# Nanobody interface with a bacterial dTTP/UTP pyrophosphatase

The nanobody covers a surface of bacterial dTTP/UTP pyrophosphatase made of a helical face rich in charged residues, the strands beside it and nearby loops. All structures and binding outcomes here are predictions from modeled complexes, not measurements.

Target: MDSLNLVLASASPRRRQLLASLGLACEVAPTHIDETPLPGEDPADYARRLAAEKAVAGAARHPPGRLLLAADTVVALGREILGKPADEQDAARMLRRLSGRTHEVHTAVAARQDDSTAMRLATTEVTFRSLRDSEIEAYVGSGEPLDKAGAYGIQGVAAIFVTRLSGSYSGVVGLPLCETAELLREFGVEVPGLATGGDA

Starting nanobody: DVQLVESGGGLVQPGGSLRLSCAASGDISRILLMGWYRQAPGKQRELVATIASLGSPNYADSVKGRFTISRDNAKNTVYLQMNSLRPEDTAVYYCNALRLVSRDSIRDYWGQGTLVTVSS

Backbone model:
Amino acid sequence: MDSLNLVLASASPRRRQLLASLGLACEVAPTHIDETPLPGEDPADYARRLAAEKAVAGAARHPPGRLLLAADTVVALGREILGKPADEQDAARMLRRLSGRTHEVHTAVAARQDDSTAMRLATTEVTFRSLRDSEIEAYVGSGEPLDKAGAYGIQGVAAIFVTRLSGSYSGVVGLPLCETAELLREFGVEVPGLATGGDA
Amino acid sequence: DVQLVESGGGLVQPGGSLRLSCAASGDISRILLMGWYRQAPGKQRELVATIASLGSPNYADSVKGRFTISRDNAKNTVYLQMNSLRPEDTAVYYCNALRLVSRDSIRDYWGQGTLVTVSS
Repeated sequence: MDSLNLVLASASPRRRQLLASLGLACEVAPTHIDETPLPGEDPADYARRLAAEKAVAGAARHPPGRLLLAADTVVALGREILGKPADEQDAARMLRRLSGRTHEVHTAVAARQDDSTAMRLATTEVTFRSLRDSEIEAYVGSGEPLDKAGAYGIQGVAAIFVTRLSGSYSGVVGLPLCETAELLREFGVEVPGLATGGDA
Repeated sequence: DVQLVESGGGLVQPGGSLRLSCAASGDISRILLMGWYRQAPGKQRELVATIASLGSPNYADSVKGRFTISRDNAKNTVYLQMNSLRPEDTAVYYCNALRLVSRDSIRDYWGQGTLVTVSS
């Protein structure tokens, strides 16, 4: 019953797969919202706001009692937000910006049921080695970066760019599993095999 | 804490218009999202519209094209312009704010509600 009430408000195959890895079934019902950053918005606050907006908008399209789970992943270099690239040239530009630097990946996850909303944020520092232009062009040509914030996906070939990661690996993929499990527990949803009967 | 005060409800004929206001006061920094919800007799509270400080509004399908949410940041006030009102719009309308209360948590704040009755 509890997993039948869960709705993932995301089109991301990565988020669906991560949630499934916890043994949790869900309905997938992507939510469209305006993802334009507000003027001067801090990248972590941007991730929080979008996750909350998706959860609220998603909940409105379902009967009462459904538990809506939404997330948003933001790649930030300092205060600059690196969204999904517009095209291959933009993907290459983003990768050159990340090359040889440490950037942050913020993934916010929000849950909404009825009048109640809760949220978690996972922030991960990711360090790239210096990248040669030939590597960037080959990676961009693979098509892998085009639907991903910051123009890369850590599960795939871009793993060879990463020298250090501090934080949540699953958060960089798109859904921070530790934080998500704690959030779902607040709404009475337990990860199978780890359920303890309710005492925190 | 955040205090939300709604005003502008009342009795109106079908096809008429009303404008609701929600003034926010108190600790209003870090509000992520404001919105309007409504609760008709015997029904659960449902979303009507949301707005971030400078973001695009989002509307429930049942009110698209008839209702407009807007925000005056200088007054910390959110408005709901309701046009072409129908009897099924009869409800108590509640203002809501989602505020960031710590690095890892948000909290809903609700007003007391304002009654809108659409009746001939």

Numbering is sequential along each chain and follows no antibody scheme. Mutations are always in the binder, and each trial is compared with the parent sequence, the best design up to that point.

## The CDR3 tip and CDR1

Trial 1, D104→N, is predicted to be harmless but no help. Both side chains only graze target M119, R120 and L121 from CDR3, which may be why removing the charge matters little. The parent sequence stays.

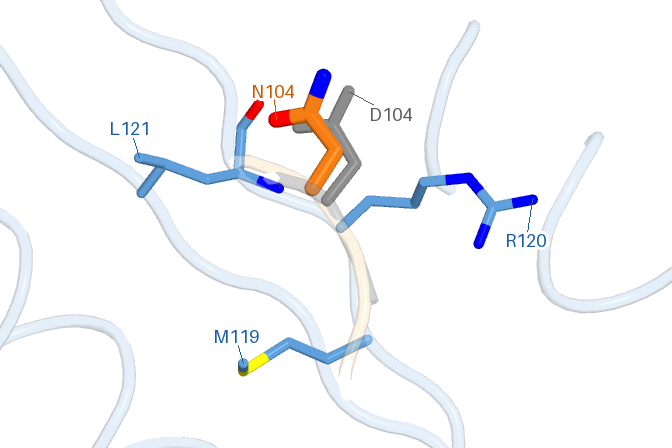
D104→N beside target M119, R120 and L121, with the old side chain gray, the new one orange and target residues blue. These views use one predicted model apiece and draw its polar contacts as dashes; the discussion ignores those that don't recur across predictions.

Trial 2, L32→V in CDR1, is predicted to boost binding. Leucine lies against target R48, whereas the shorter valine rests on R49. Binder L54 and L98 gain contacts with target T36 and T117, and binder S102 gains a backbone hydrogen bond to R48. Binder R103 no longer sits near that like charge, though packing on target V56 and D34 is lost. The smaller residue may let the loops settle better. V32 is carried forward.

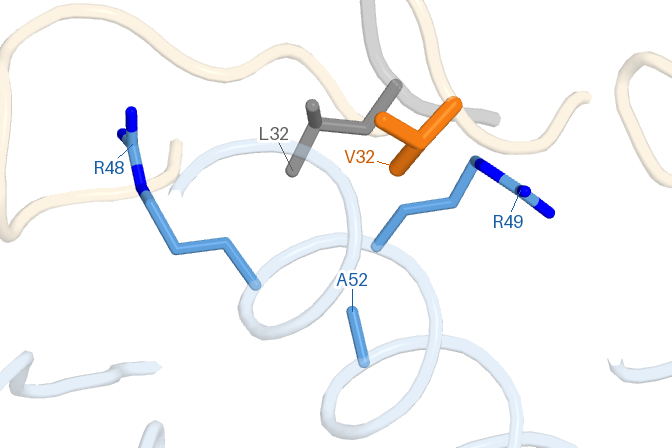
L32→V with target R48, R49 and A52.

## Around the target's R48 and strands

Trial 3, R103→S + D104→S + I106→L, is computed to be strongly unfavorable. Position 103 keeps its backbone hydrogen bond to target R48, and 104 remains peripheral, but binder S102 and S105 lose their bonds to R48. I106 covers target T117, A118 and M119, while leucine reaches only M119. Either loss could matter, and no single mutation can be blamed.

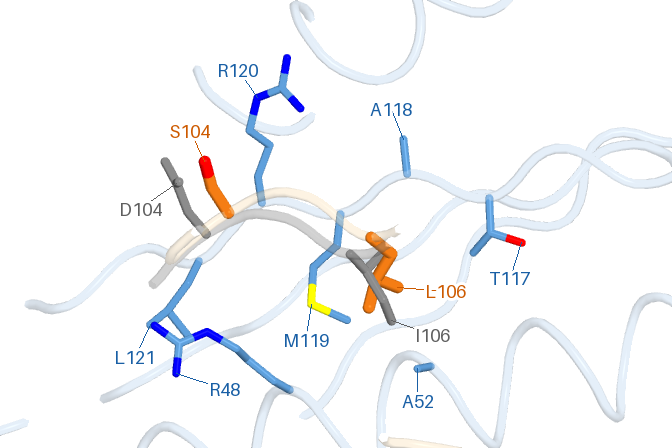
I106→L and D104→S with target R48 and T117 through L121.

Trial 4, R30→I + V32→I + D108→Y, is predicted to diminish binding sharply, and the variant cannot be placed reliably on the target. In the parent sequence, R30 forms a salt bridge with target D45, V32 touches R49, and D108 pairs with R112 while hydrogen-bonding to T117. Removing two salt bridges together is a plausible cause.

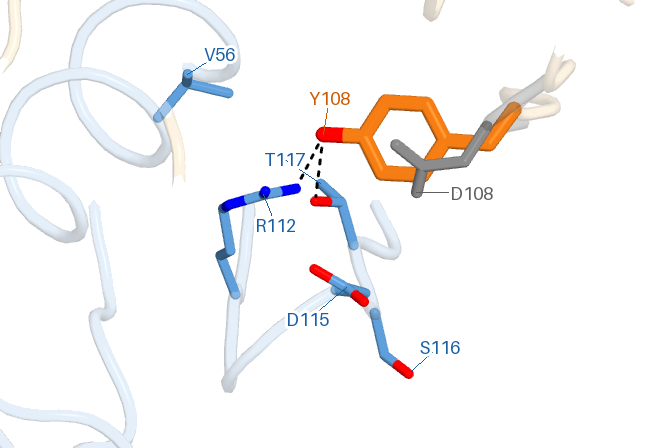
D108→Y with target R112, D115, S116 and T117.

Trial 5, L98→R + L100→K + I106→L, is predicted to be very harmful, again with no dependable binding geometry. The original CDR3 residues make nonpolar contacts: L98 with target T117, L100 with D45 and R48, and I106 with T117 through M119. Two new positive charges probably suit this arginine-rich surface poorly.

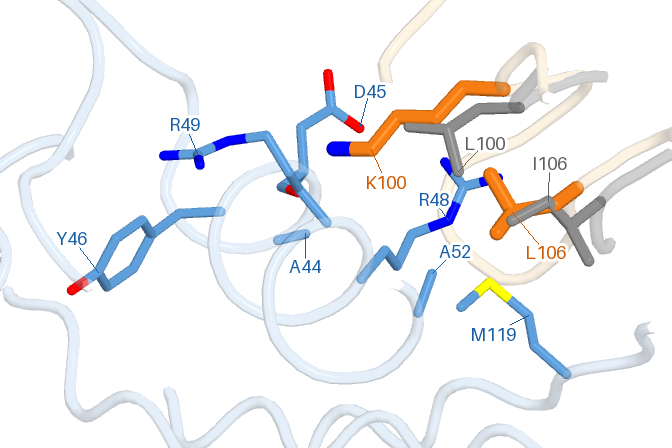
L100→K and I106→L near target D45, R48, R49 and M119, with the variant laid onto the earlier design's pose.

Trial 6, R103→G, is computed to be neutral and is not kept. Position 103 loses its backbone hydrogen bond to target R48, as does binder S102, but binder V101 gains one. The arginine side chain seems dispensable where the loop binds through its main chain.

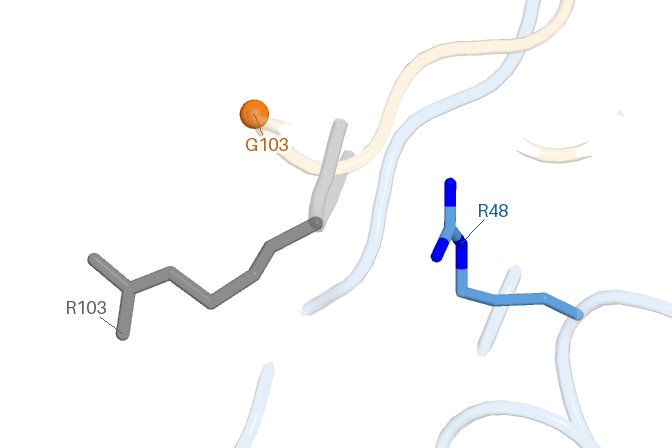
R103→G beside target R48.

## The helical face

Trial 7, N58→D + V101→L, is predicted to be helpful. In CDR2, N58 touches target A57, whereas aspartate forms a salt bridge with R61. Position 101 only brushes target R48 with either side chain. The new charge pair is the likelier explanation, though it is not tested alone. Both mutations join the parent sequence.

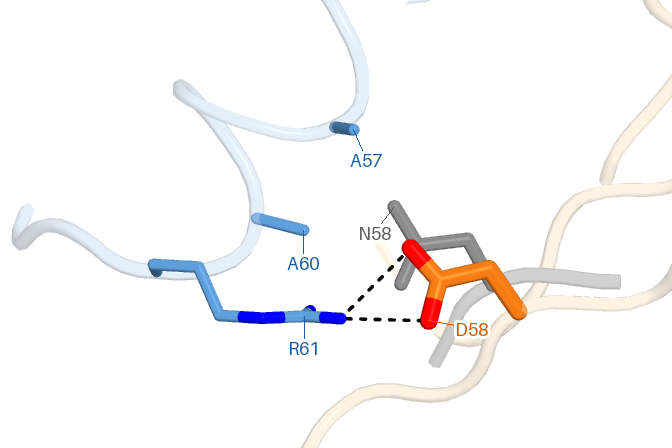
N58→D with target A57, A60 and R61.

Trial 8, S53→R in CDR2, leaves predicted binding about the same. Serine and arginine both lie against target L38, and the added charge finds no partner. S53 stays.

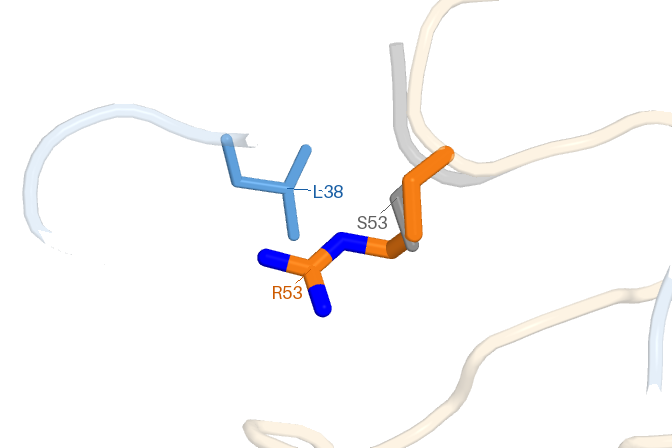
S53→R beside target L38.

Trial 9, L33→V + R103→G + S105→G, is computed to be favorable. Valine keeps leucine's contacts with target E53 and V56, and both glycines keep backbone hydrogen bonds to R48. Binder T50, A52 and L54 gain packing on target V56, E53 and D34, respectively. A smaller residue at 33 may let CDR2 approach, while glycine may ease CDR3's fit around R48. All three are carried forward.

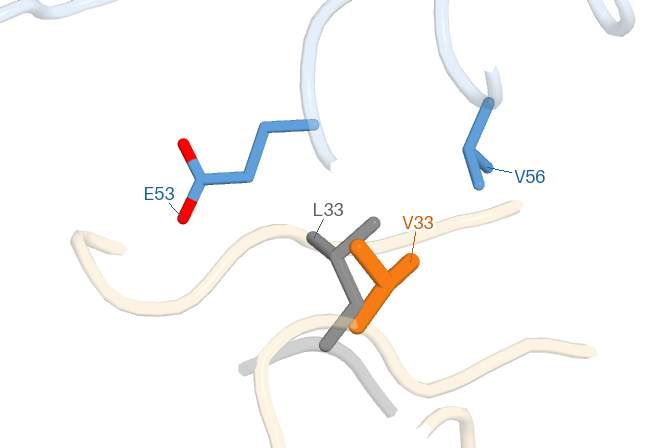
L33→V with target E53 and V56.

## CDR2, CDR3 and the target loop

Trial 10, L54→I + D58→G + L100→E, is predicted to diminish binding greatly, and no trustworthy pose emerges. In the parent sequence, L54 spans target D34, T36 and L38, D58 pairs with R61, and L100 lies against R48, R49 and M119. Glycine cannot form the salt bridge, and glutamate, despite the nearby arginines, may be a poor substitute for leucine's nonpolar bulk.

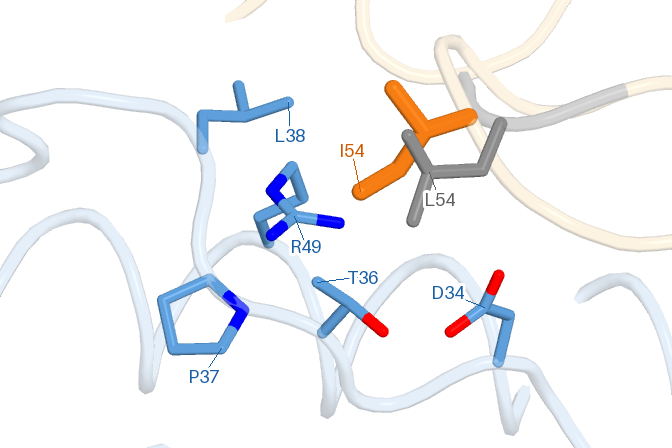
L54→I with target D34, T36, P37, L38 and R49.

Trial 11, A52→R + L54→Y + D58→M, is computed to be unfavorable. Arginine keeps alanine's contact with target E53 and reaches target I33, but forms no salt bridge. Tyrosine retains only L38 of leucine's three target partners, and methionine touches target A57 and R61 without pairing charges. The lost salt bridge and reduced loop coverage probably outweigh the added contact.

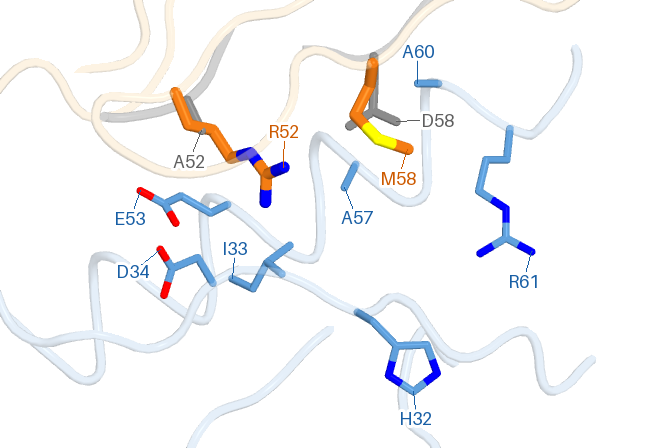
D58→M and A52→R with target I33, D34, E53, A57 and R61.

Trial 12, S56→T + L98→N + D108→P, is predicted to be harmful. Where S56 is marginal, threonine touches target I33 and hydrogen-bonds to the D34 backbone, and binder S53 gains hydrogen bonds too. However, position 98 shifts from target T117 to V56, and proline loses aspartate's bonds to R112 and T117. The gains in CDR2 apparently cannot offset a looser hold on the strands.

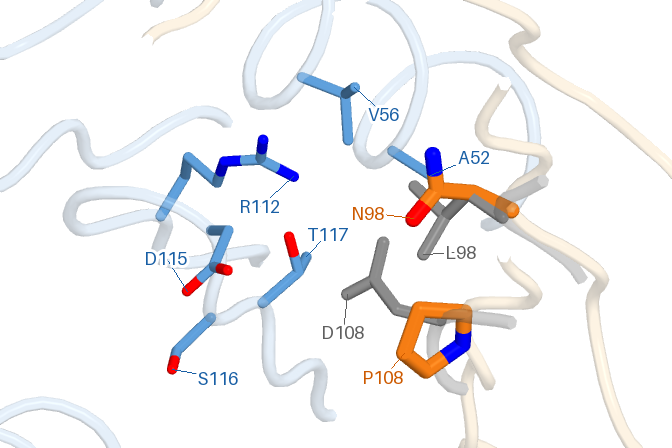
L98→N and D108→P with target V56, R112 and T117.

Trial 13, S53→H + L98→R + G103→L, is computed to be highly unfavorable, and the nanobody docks differently. Position 53 trades a hydrogen bond to target E53 for one to E88 and a contact with G141. R98 has no stable partner in place of target T117, and position 103 leaves target R48 for G156. L98→R also appears in trial 5, making it a suspect, though never an isolated one.

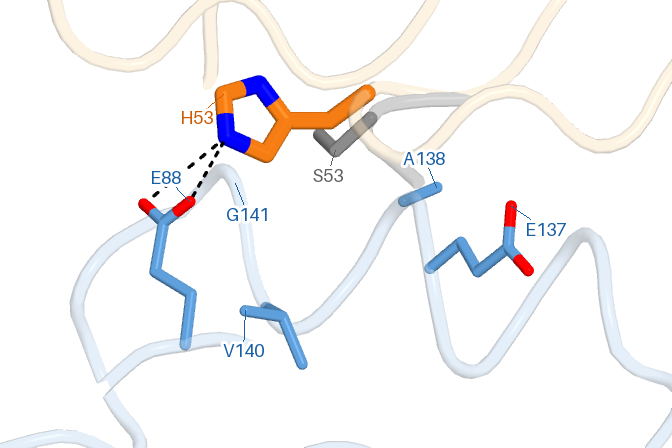
S53→H near target E88 and G141, with the old binder laid onto the new pose.

## The helix and its flanking surfaces

Trial 14, V33→L, is predicted to be harmless, without a gain, so V33 stays. Both residues contact target E53 and V56. The three CDR2 contacts gained in trial 9 disappear, while framework Q44 picks up target P64. This reversal suggests that trial 9's benefit owes more to the glycines, perhaps S105→G or the pair, since R103→G alone is neutral in trial 6.

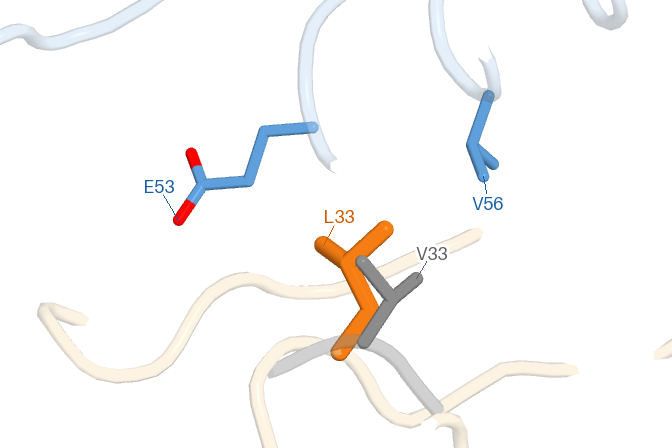
V33→L with target E53 and V56.

Trial 15, A52→H + L54→R + L100→W, is predicted to diminish binding. Histidine extends alanine's contact with target E53 to V56 and A57, and arginine forms a salt bridge with target D34 but leaves L38. Tryptophan keeps target R48 and trades R49 and M119 for D45, while binder L101 loses its backbone bond to R48. Three larger side chains may disturb the fit more than their new contacts repay.

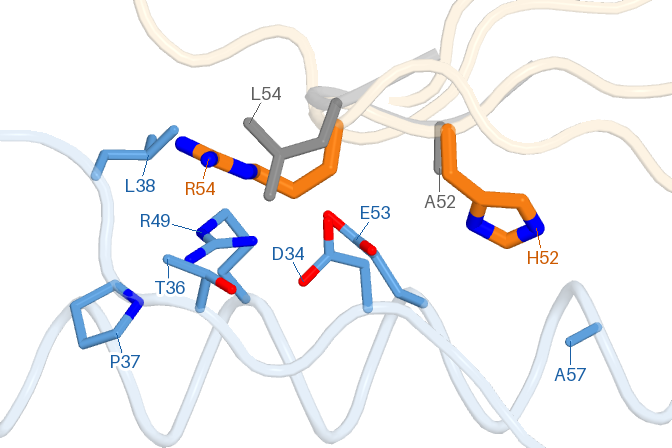
L54→R and A52→H with target D34, T36, L38, E53 and A57.

Trial 16, L54→W + I106→E, is predicted to be severely harmful. Tryptophan touches only target L38, giving up D34 and T36. Glutamate keeps target A118 and M119 but loses T117, and binder D104 slips off target R120. Placing a charge on this largely nonpolar stretch of strand is probably costly, though the two mutations' effects cannot be separated.

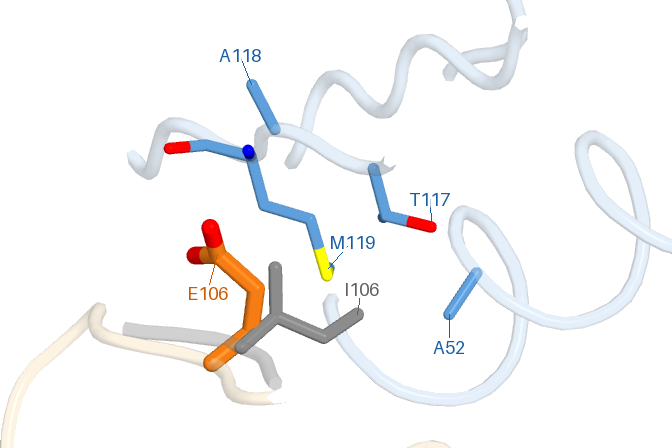
I106→E with target A52, T117, A118 and M119.

## What the target wants from a binder

The best design comes from trial 9 and carries L32→V + L33→V + N58→D + V101→L + R103→G + S105→G. It is predicted to bind far better than the starting nanobody, with a confidently modeled interface.

Final nanobody: DVQLVESGGGLVQPGGSLRLSCAASGDISRIVVMGWYRQAPGKQRELVATIASLGSPDYADSVKGRFTISRDNAKNTVYLQMNSLRPEDTAVYYCNALRLLSGDGIRDYWGQGTLVTVSS

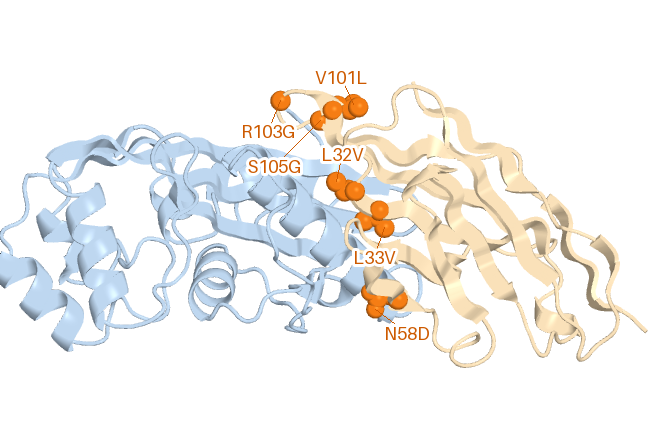
The final complex, with the target pale blue, the binder pale orange and side chains that differ from the start as orange spheres.

The predictions favor aliphatic packing bordered by matched charges. On the helical face, that means binder V32 against target R49, valine or leucine at binder position 33 against E53 and V56, and binder D58 opposite R61. Binder R30, R45 and D108 supply further salt bridges to target D45, D115 and R112.

Binder L54 covers the target loop, while binder L98, L100 and I106 cover the strand and the neighboring helix. Target R48 takes hydrogen bonds from the CDR3 backbone, where glycines at 103 and 105 fit well. Binder positions 53 and 104 each tolerate the single change tried.

The predictions disfavor variants that remove the aspartates at binder positions 58 or 108, put charges at 98, 100 or 106, or add bulk at 52 and 54. These warnings come from combined mutations, so each position's share remains uncertain.